Client: The target is a DUF1249 domain-containing protein from a Gammaproteobacteria bacterium.

Target sequence: MKTLPKTSTHLNVCGSNFFKLRKLLQDFEGPRKSFEKSISKNEKVLIKFNLLSKTKHTLTYEVKHIHPEDSLNDFLIRFCVFIDAKMVEVISFQGEKPFPFYIKNKSVLQSSDEKHQQNTFFFDLLENLLTFAEEIIE

Starting minibinder sequence: MFSEEEIKERAELYMSIRGVIDFAIEDLKDYFKEEGDEEKAEEAVKALRKAVFDAAFNNPEATISDLVKAIQKFLEEALK

The predicted pose of the binder on its target:
């Protein structure tokens, strides 16, 4: 029998992102958490997580990635956390990276390919933050 | 019977799982296209949507985890 490659891959990435995010946000204890990450001796990126809403089944967050000397590299990701399923899923991406498209109508909202690419970028972002970022109080 | 609030919660639950449903639909379409039977693909997609809808609306205590499991179980049975 053929395997379920797209569904399995999606669930695996979402599960991995949940584990990384739970560690980074300390079991989702507060509505806001901020980090900084050094790029060079005098240049830092600011990373700000904000809880946008909470329903019975879902936490909705945004994370802003702010490059103080190059706003063209700024981006915002909104994502859902499903604590019972131990999943994190990206629901929107705003910014130039990781994936600018020139074809306006390639997808309606999020095609499966775009969602996979955005969740994979989020995986890499969370890994980078866990490795290099330090929590700050603003 | 569900109250208005419970119906809204069931609808939100169902809409929250749409991302996983979309990947499951693509796997079903890929499978049946490879088997040469696109009519069965359409039937399987309709059956998947019904199974997930039923899982969301027939159990007042259903969670996202329950819907994910329903999708996985459906796919395992449909692809055998």
């Amino acid at each position: 029998m053929k395997t379920l490659p797209k569904t399995s891959t999606h669930l695996n990435v979402c599960g991995s992102n949940f584990f990384k995010l739970r560690k980074l946000l300390q079991d989702f204890e507060g509505p806001r958490k901020s980090f900084e990450k050094s790029i060079s001796k005098n240049e830092k990126v600011l990373i700000k997580f904000n809880l946008l809403s909470k329903t019975k089944h879902t936490l909705t967050y945004e994370v802003k990635h702010i490059h103080p000397e190059d706003s063209l590299n700024d981006f915002l990701i909104r994502f859902c956390v499903f604590i019972d399923a131990k999943m994190v899923e990206v629901i929107s991406f705003q910014g130039e990276k990781p994936f600018p498209f020139y074809i306006k109508n390639k997808s309606v909202l999020q095609s499966s390919d775009e969602k996979h690419q955005q969740n994979t970028f989020f995986f890499d972002l969370l890994e980078n933050l866990l490795t290099f970022a330090e929590e700050i109080i603003e | 019977m569900f109250s208005e609030e419970e119906i809204k919660e069931r609808a939100e639950l169902y809409m929250s799982i749409r991302g996983v449903i979309d990947f499951a639909i693509e796997d079903l379409k890929d499978y049946f296209k490879e088997e040469g039977d696109e009519e069965k693909a359409e039937e399987a997609v309709k059956a998947l949507r019904k199974a997930v809808f039923d899982a969301a609306f027939n159990n007042p205590e259903a969670t996202i985890s329950d819907l994910v499991k329903a999708i996985q179980k459906f796919l395992e049975e449909a692809l055998k």

Consultant: Every structure here, and every gain, loss or tie, is a computational estimate rather than a measurement.

Client: What does Thr63Gly do to the binder?

Consultant: It ranks higher than the starting design and becomes the incumbent. Thr63, in a binder loop, hydrogen-bonds to the target's Asp84 and rests against it. Glycine only grazes Asp84 and nearby His57, and the binder's Glu9 loses its salt bridge to target Lys56. Lost contacts do not explain a gain, though glycine's freedom to bend may let the loop settle more comfortably.

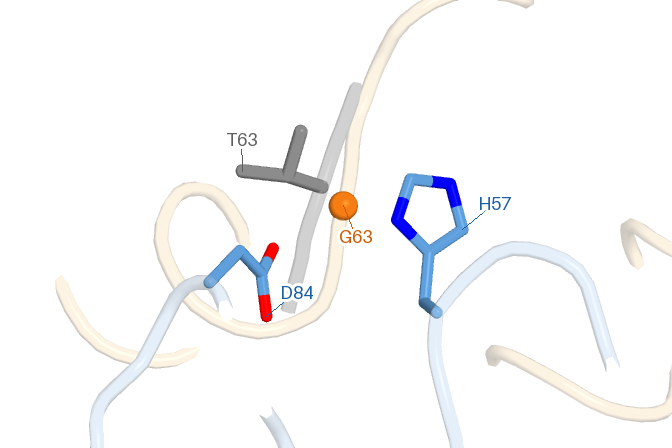
Thr63Gly near target His57 and Asp84, with the old side chain in gray, the new one in orange and target residues in blue. These views use one predicted model apiece and draw its polar contacts as dashes; only those that persist from model to model count as bonds in the text.

Client: With Gly63 in place, what about Lys29Arg?

Consultant: The substitution is predicted to be neutral, so the incumbent stays. Neither side chain makes a lasting contact with the target from this spot on the binder's first helix, and the positive charge is preserved.

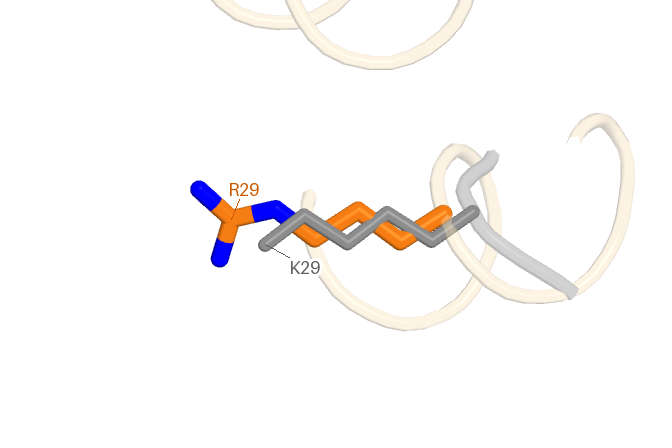
Lys29Arg, with no target residue near enough to be drawn.

Client: How do Phe23His and Asp27Asn fare together?

Consultant: That mutant ranks far lower. Both positions are on the first helix. Histidine keeps Phe23's contacts with target Lys6, His10, Ser112 and Lys115, but the backbone hydrogen bond to Thr7 goes. Asp27 hydrogen-bonds to the target backbone at Lys6 and Thr7, whereas asparagine bonds to Thr7 and Ser112 without those backbone links. The binder's Glu26 also loses its salt bridge to Lys6. This pair alone cannot show which substitution is responsible.

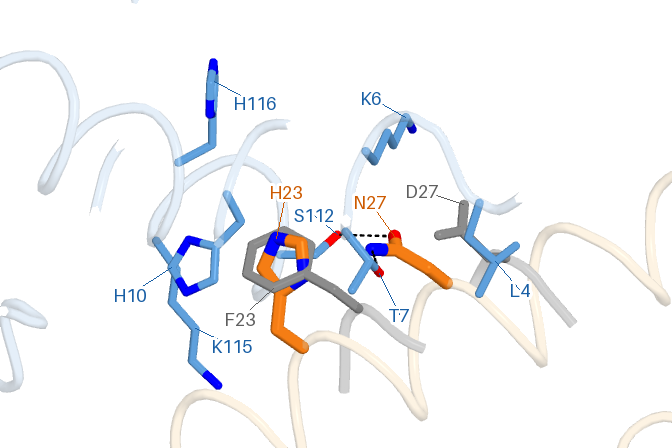
Phe23His and Asp27Asn among target Leu4, Lys6, Thr7, His10, Ser112 and Lys115.

Client: And Glu26Pro?

Consultant: It is predicted to be deleterious. Glu26 forms a salt bridge with target Lys6 and a hydrogen bond with Ser112, while proline merely leans on Lys6. On the binder's third helix, Val68 and Leu75 lose touch with target Leu11 and Thr7. Proline has neither a polar side chain nor a backbone NH, so it probably both removes useful bonds and distorts the first helix.

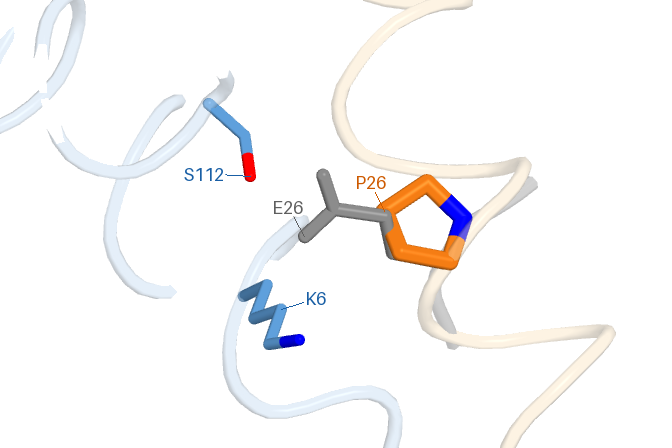
Glu26Pro beside target Lys6 and Ser112.

Client: What happens with Glu61Asp plus Val68Phe?

Consultant: The pair ranks far below the incumbent. The binder's loop residue Glu61 has a salt bridge to target Lys56 that the shorter aspartate does not keep. At position 68, valine sits against target Leu11, but phenylalanine lies against Ala85 and Met87 instead. The ring may be too large for valine's place, although either substitution could contribute.

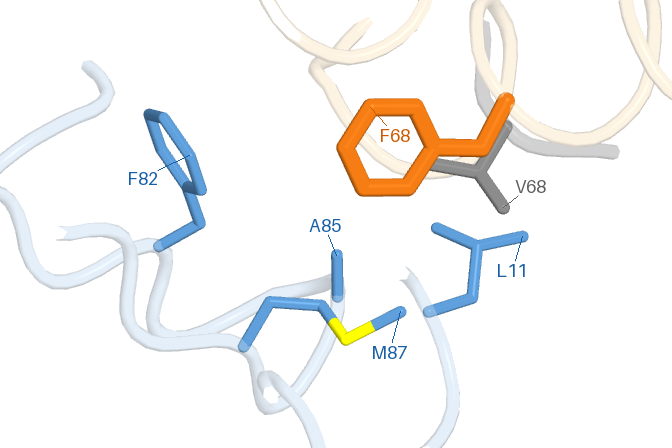
Val68Phe with target Leu11, Phe82, Ala85 and Met87.

Client: How does Phe23Gln compare?

Consultant: It ranks about level, and the incumbent is retained. Phenylalanine spreads across target Lys6, His10, Ser112 and Lys115, with a backbone hydrogen bond to Thr7. Glutamine keeps only the His10 contact, and the binder's Glu26 loses its bond to Ser112. The contacts do not explain why this costs so little, but the aromatic ring appears dispensable.

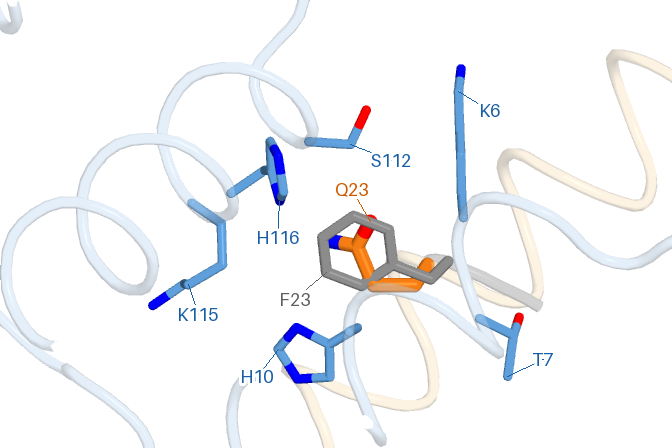
Phe23Gln near target Lys6, Thr7, His10, Ser112, Lys115 and His116.

Client: What about Asp22Asn?

Consultant: The prediction is neutral. Aspartate and asparagine both just brush target Ser112 from the first helix, so the negative charge here seems to contribute little.

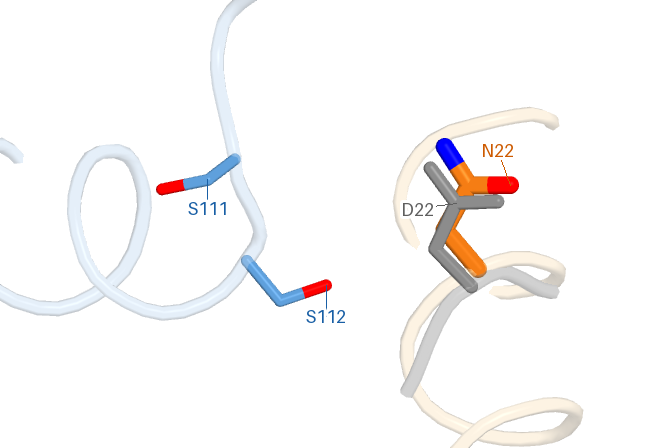
Asp22Asn beside target Ser111 and Ser112.

Client: Suppose the mutant carries Ser16Ile and Val20Ser.

Consultant: Then it ranks much lower. On the first helix, isoleucine keeps Ser16's contact with target Phe82 and also reaches Lys106. Serine at position 20 trades valine's hydrophobic contact with target Leu11 for a hydrogen bond to His10, and the binder's Leu75 comes away from Thr7. Taking nonpolar cover off Leu11 is a plausible cost, but so is added bulk at position 16, and the two cannot be separated.

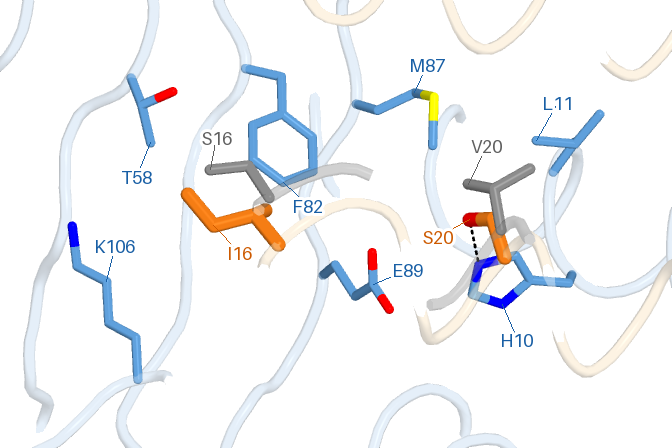
Ser16Ile and Val20Ser with target His10, Leu11, Thr58, Phe82, Met87, Glu89 and Lys106.

Client: What is the effect of Glu9Lys?

Consultant: The charge reversal is predicted to be deleterious. In the incumbent, Glu9 on the first helix only skims target Lys56 and His57. Lysine makes no stable contact, and the binder's Leu13 loses its hold on His57. A positive charge is probably unwelcome so near Lys56, especially with the binder's own Arg10 next door.

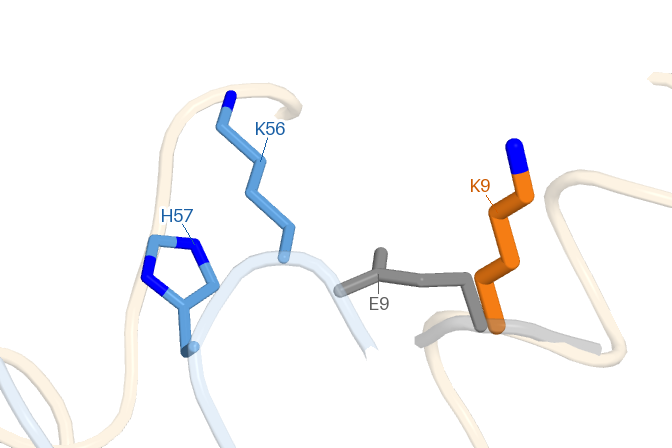
Glu9Lys near target Lys56 and His57.

Client: And Phe23Val combined with Ile64Tyr?

Consultant: This mutant ranks far lower. Valine touches target Lys6, Thr7 and His10 but lacks phenylalanine's reach to Ser112 and Lys115. On the third helix, tyrosine keeps Ile64's contacts with target Phe82, Ala85 and Asp84, adding Met87 and a hydrogen bond to Glu89. Meanwhile the binder's Leu13 and Leu75 separate from His57 and Thr7. The bulky tyrosine may shift the whole binder, though valine could share the blame.

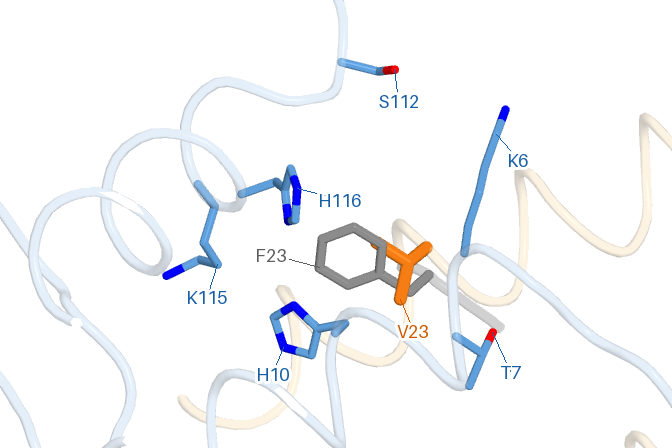
Phe23Val with target Lys6, Thr7, His10, Ser112, Lys115 and His116.

Client: What does Asp27Asn do by itself?

Consultant: It is predicted to be strongly deleterious. Asparagine still hydrogen-bonds to target Thr7, but gives up aspartate's bond to the Lys6 backbone and its contact with Leu4. The binder's Ser16 and Val20 also leave target Phe82 and Leu11, despite some new contacts elsewhere. Lys6 and Thr7 lie at the start of a target helix, where exposed backbone NH groups suit a negative carboxylate. A neutral amide is probably a poor replacement for that cap, and this substitution could by itself account for the earlier drop with Phe23His.

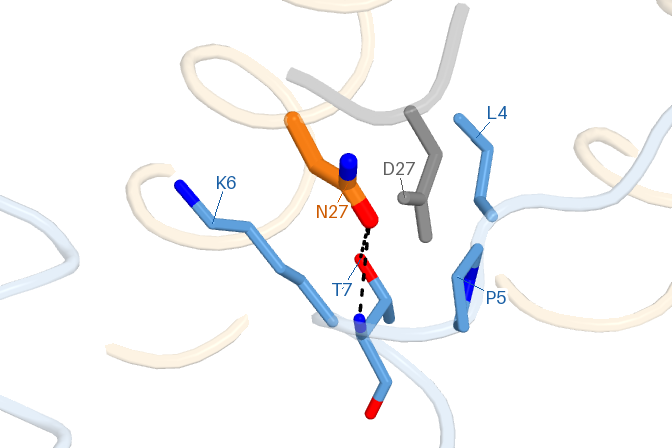
Asp27Asn against target Leu4, Pro5, Lys6 and Thr7.

Client: How does Val68Met fare?

Consultant: It ranks well below the incumbent, a large drop. Methionine retains valine's contact with target Leu11 and extends to Met87, but further along the binder's third helix, Gln72 loses Leu11 and Leu75 loses Thr7. Together with the phenylalanine mutant, this suggests a site with little spare room, where a larger side chain disturbs how the helix sits.

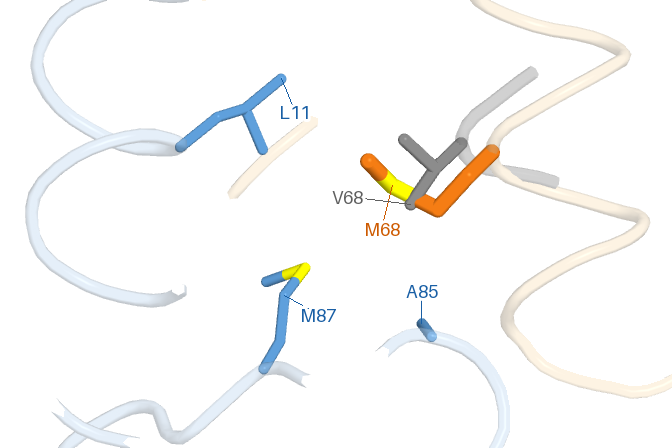
Val68Met with target Leu11, Ala85 and Met87.

Client: What about Glu26Asp with Ile64Glu?

Consultant: The combination ranks lower. Asp26 keeps the hydrogen bond to target Ser112 but loses the Lys6 salt bridge. Glu64 still touches target Phe82 and gains a hydrogen bond to Thr58, yet it loses isoleucine's Ala85 contact and brings a negative charge close to Asp84. The binder's Leu13 also leaves His57. Repulsion at a largely nonpolar site is a likely cost, though this mutant alone cannot establish it.

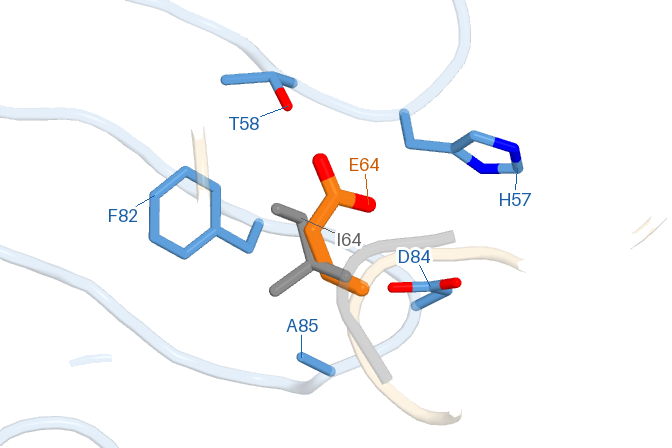
Ile64Glu among target His57, Thr58, Phe82, Asp84 and Ala85.

Client: And Glu26Asp with Ile64Val?

Consultant: That pair is predicted to be neutral and does not replace the incumbent. Asp26 again keeps Ser112 without the Lys6 salt bridge. Valine preserves isoleucine's contacts with target Phe82 and Ala85, along with the backbone hydrogen bond to Asp84. Because this mutant and the previous one differ only at position 64, glutamate there accounts for the gap between them. A compact hydrophobic side chain appears to suit the site.

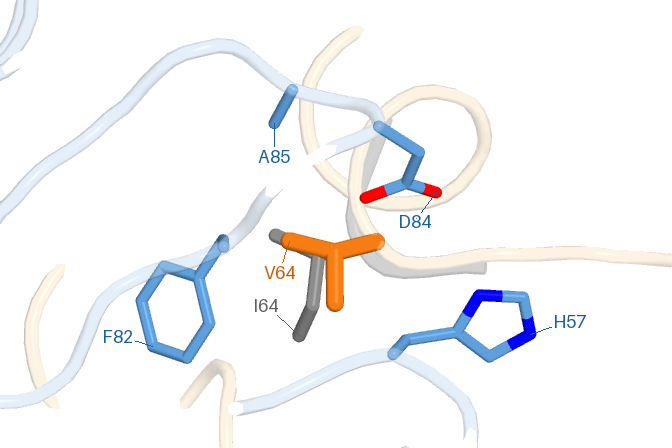
Ile64Val among target His57, Phe82, Asp84 and Ala85.

Client: What does Ala41Gly do?

Consultant: It leaves the ranking essentially unchanged. Position 41 is on the binder's second helix, and neither residue engages the target. Glycine often weakens a helix, but no such cost shows here.

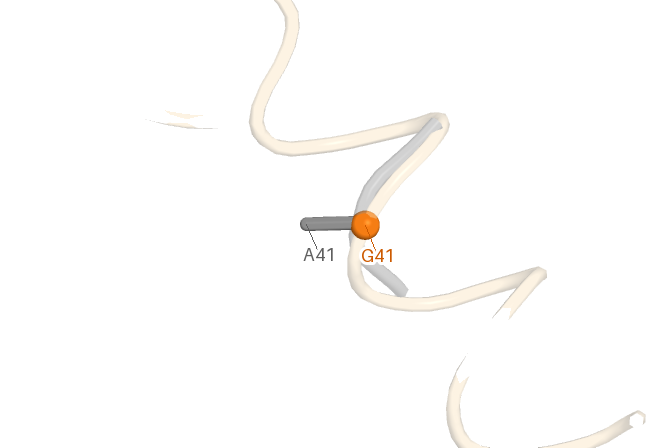
Ala41Gly, with no target residue within drawing range.

Client: How about Asp27Thr?

Consultant: The mutant ranks far lower. It cannot be placed on the target with confidence, so there are no reliable new contacts to describe. Threonine is uncharged and branches close to the backbone, so it presumably cannot reproduce aspartate's hydrogen bonds to target Lys6 and Thr7. As with asparagine, the result points to a need for the carboxylate.

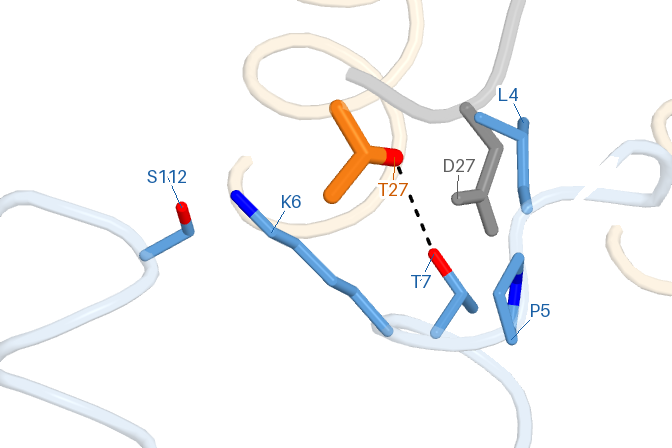
Asp27Thr with target Leu4, Pro5, Lys6, Thr7 and Ser112.

Client: What comes of Asp22Met together with Ser65Ala?

Consultant: The pair is predicted to be beneficial and becomes the incumbent, with Gly63 retained. Where Asp22 hardly reaches target Ser112, methionine lies against both Ser112 and Lys115. On the third helix, Ala65 keeps serine's contacts with target Asp84 and Ala85, including the backbone hydrogen bond. The binder's Ser16 also gains a hydrogen bond to target Thr58. Methionine may help by covering more surface, and alanine by favoring a helix, but neither is seen alone.

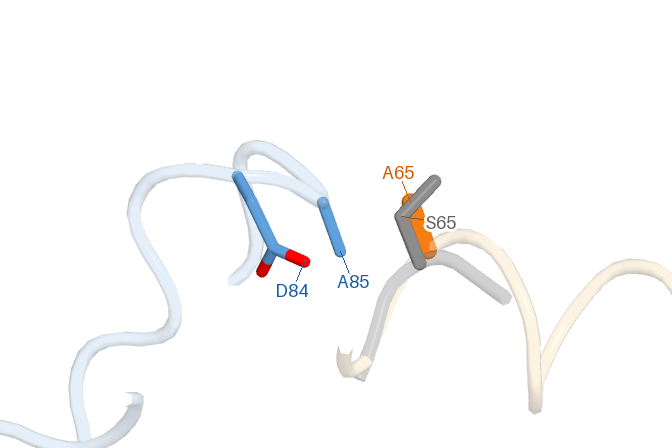
Ser65Ala beside target Asp84 and Ala85.

Client: On that design, what about Glu9Asp and Glu26Asp?

Consultant: The mutant ranks about the same, so the incumbent stands. In the incumbent, Glu9 touches target Lys56 and hydrogen-bonds to His57. Aspartate keeps that bond and rests against His57 instead of Lys56. Asp26 keeps its hydrogen bond to target Ser112 and still touches Lys6, though without the salt bridge. Shorter acids seem adequate at both positions.

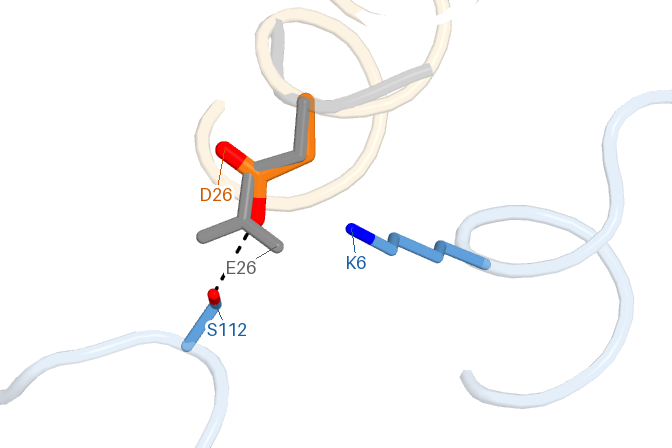
Glu26Asp beside target Lys6 and Ser112.

Client: Which design is best overall?

Consultant: The one carrying Asp22Met, Thr63Gly and Ser65Ala. It ranks far higher than the starting design, and its interface is predicted with confidence.

Final sequence: MFSEEEIKERAELYMSIRGVIMFAIEDLKDYFKEEGDEEKAEEAVKALRKAVFDAAFNNPEAGIADLVKAIQKFLEEALK

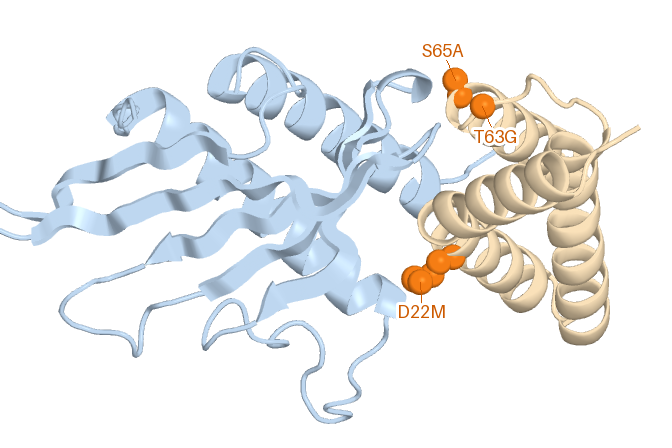
The whole final complex, with the target in pale blue, the binder in pale orange and side chains that differ from the start as orange spheres.

Client: What does this target want from a binder?

Consultant: The predictions most clearly favor aspartate at binder position 27, hydrogen-bonded to the start of the target helix at Lys6 and Thr7. They also favor compact hydrophobic side chains: valine at 68 against target Leu11, isoleucine or valine at 64 against Phe82 and Ala85, and, less certainly, valine at 20 against Leu11.

Around these anchors, they favor an acid at 9 near target Lys56 and His57, and either glutamate or aspartate at 26, bonded to Ser112. Glycine is preferred to threonine at 63, and methionine at 22 with alanine at 65 is favored as a pair. Position 23 accepts glutamine despite phenylalanine's broad contact, and the substitutions at 29 and 41, away from the target, make little difference.

The predictions argue against losing the carboxylate at 27, enlarging the side chain at 68, and placing glutamate at 64, lysine at 9 or proline at 26. Extra contacts from a bulkier residue deserve caution when the rest of the binder loses its own.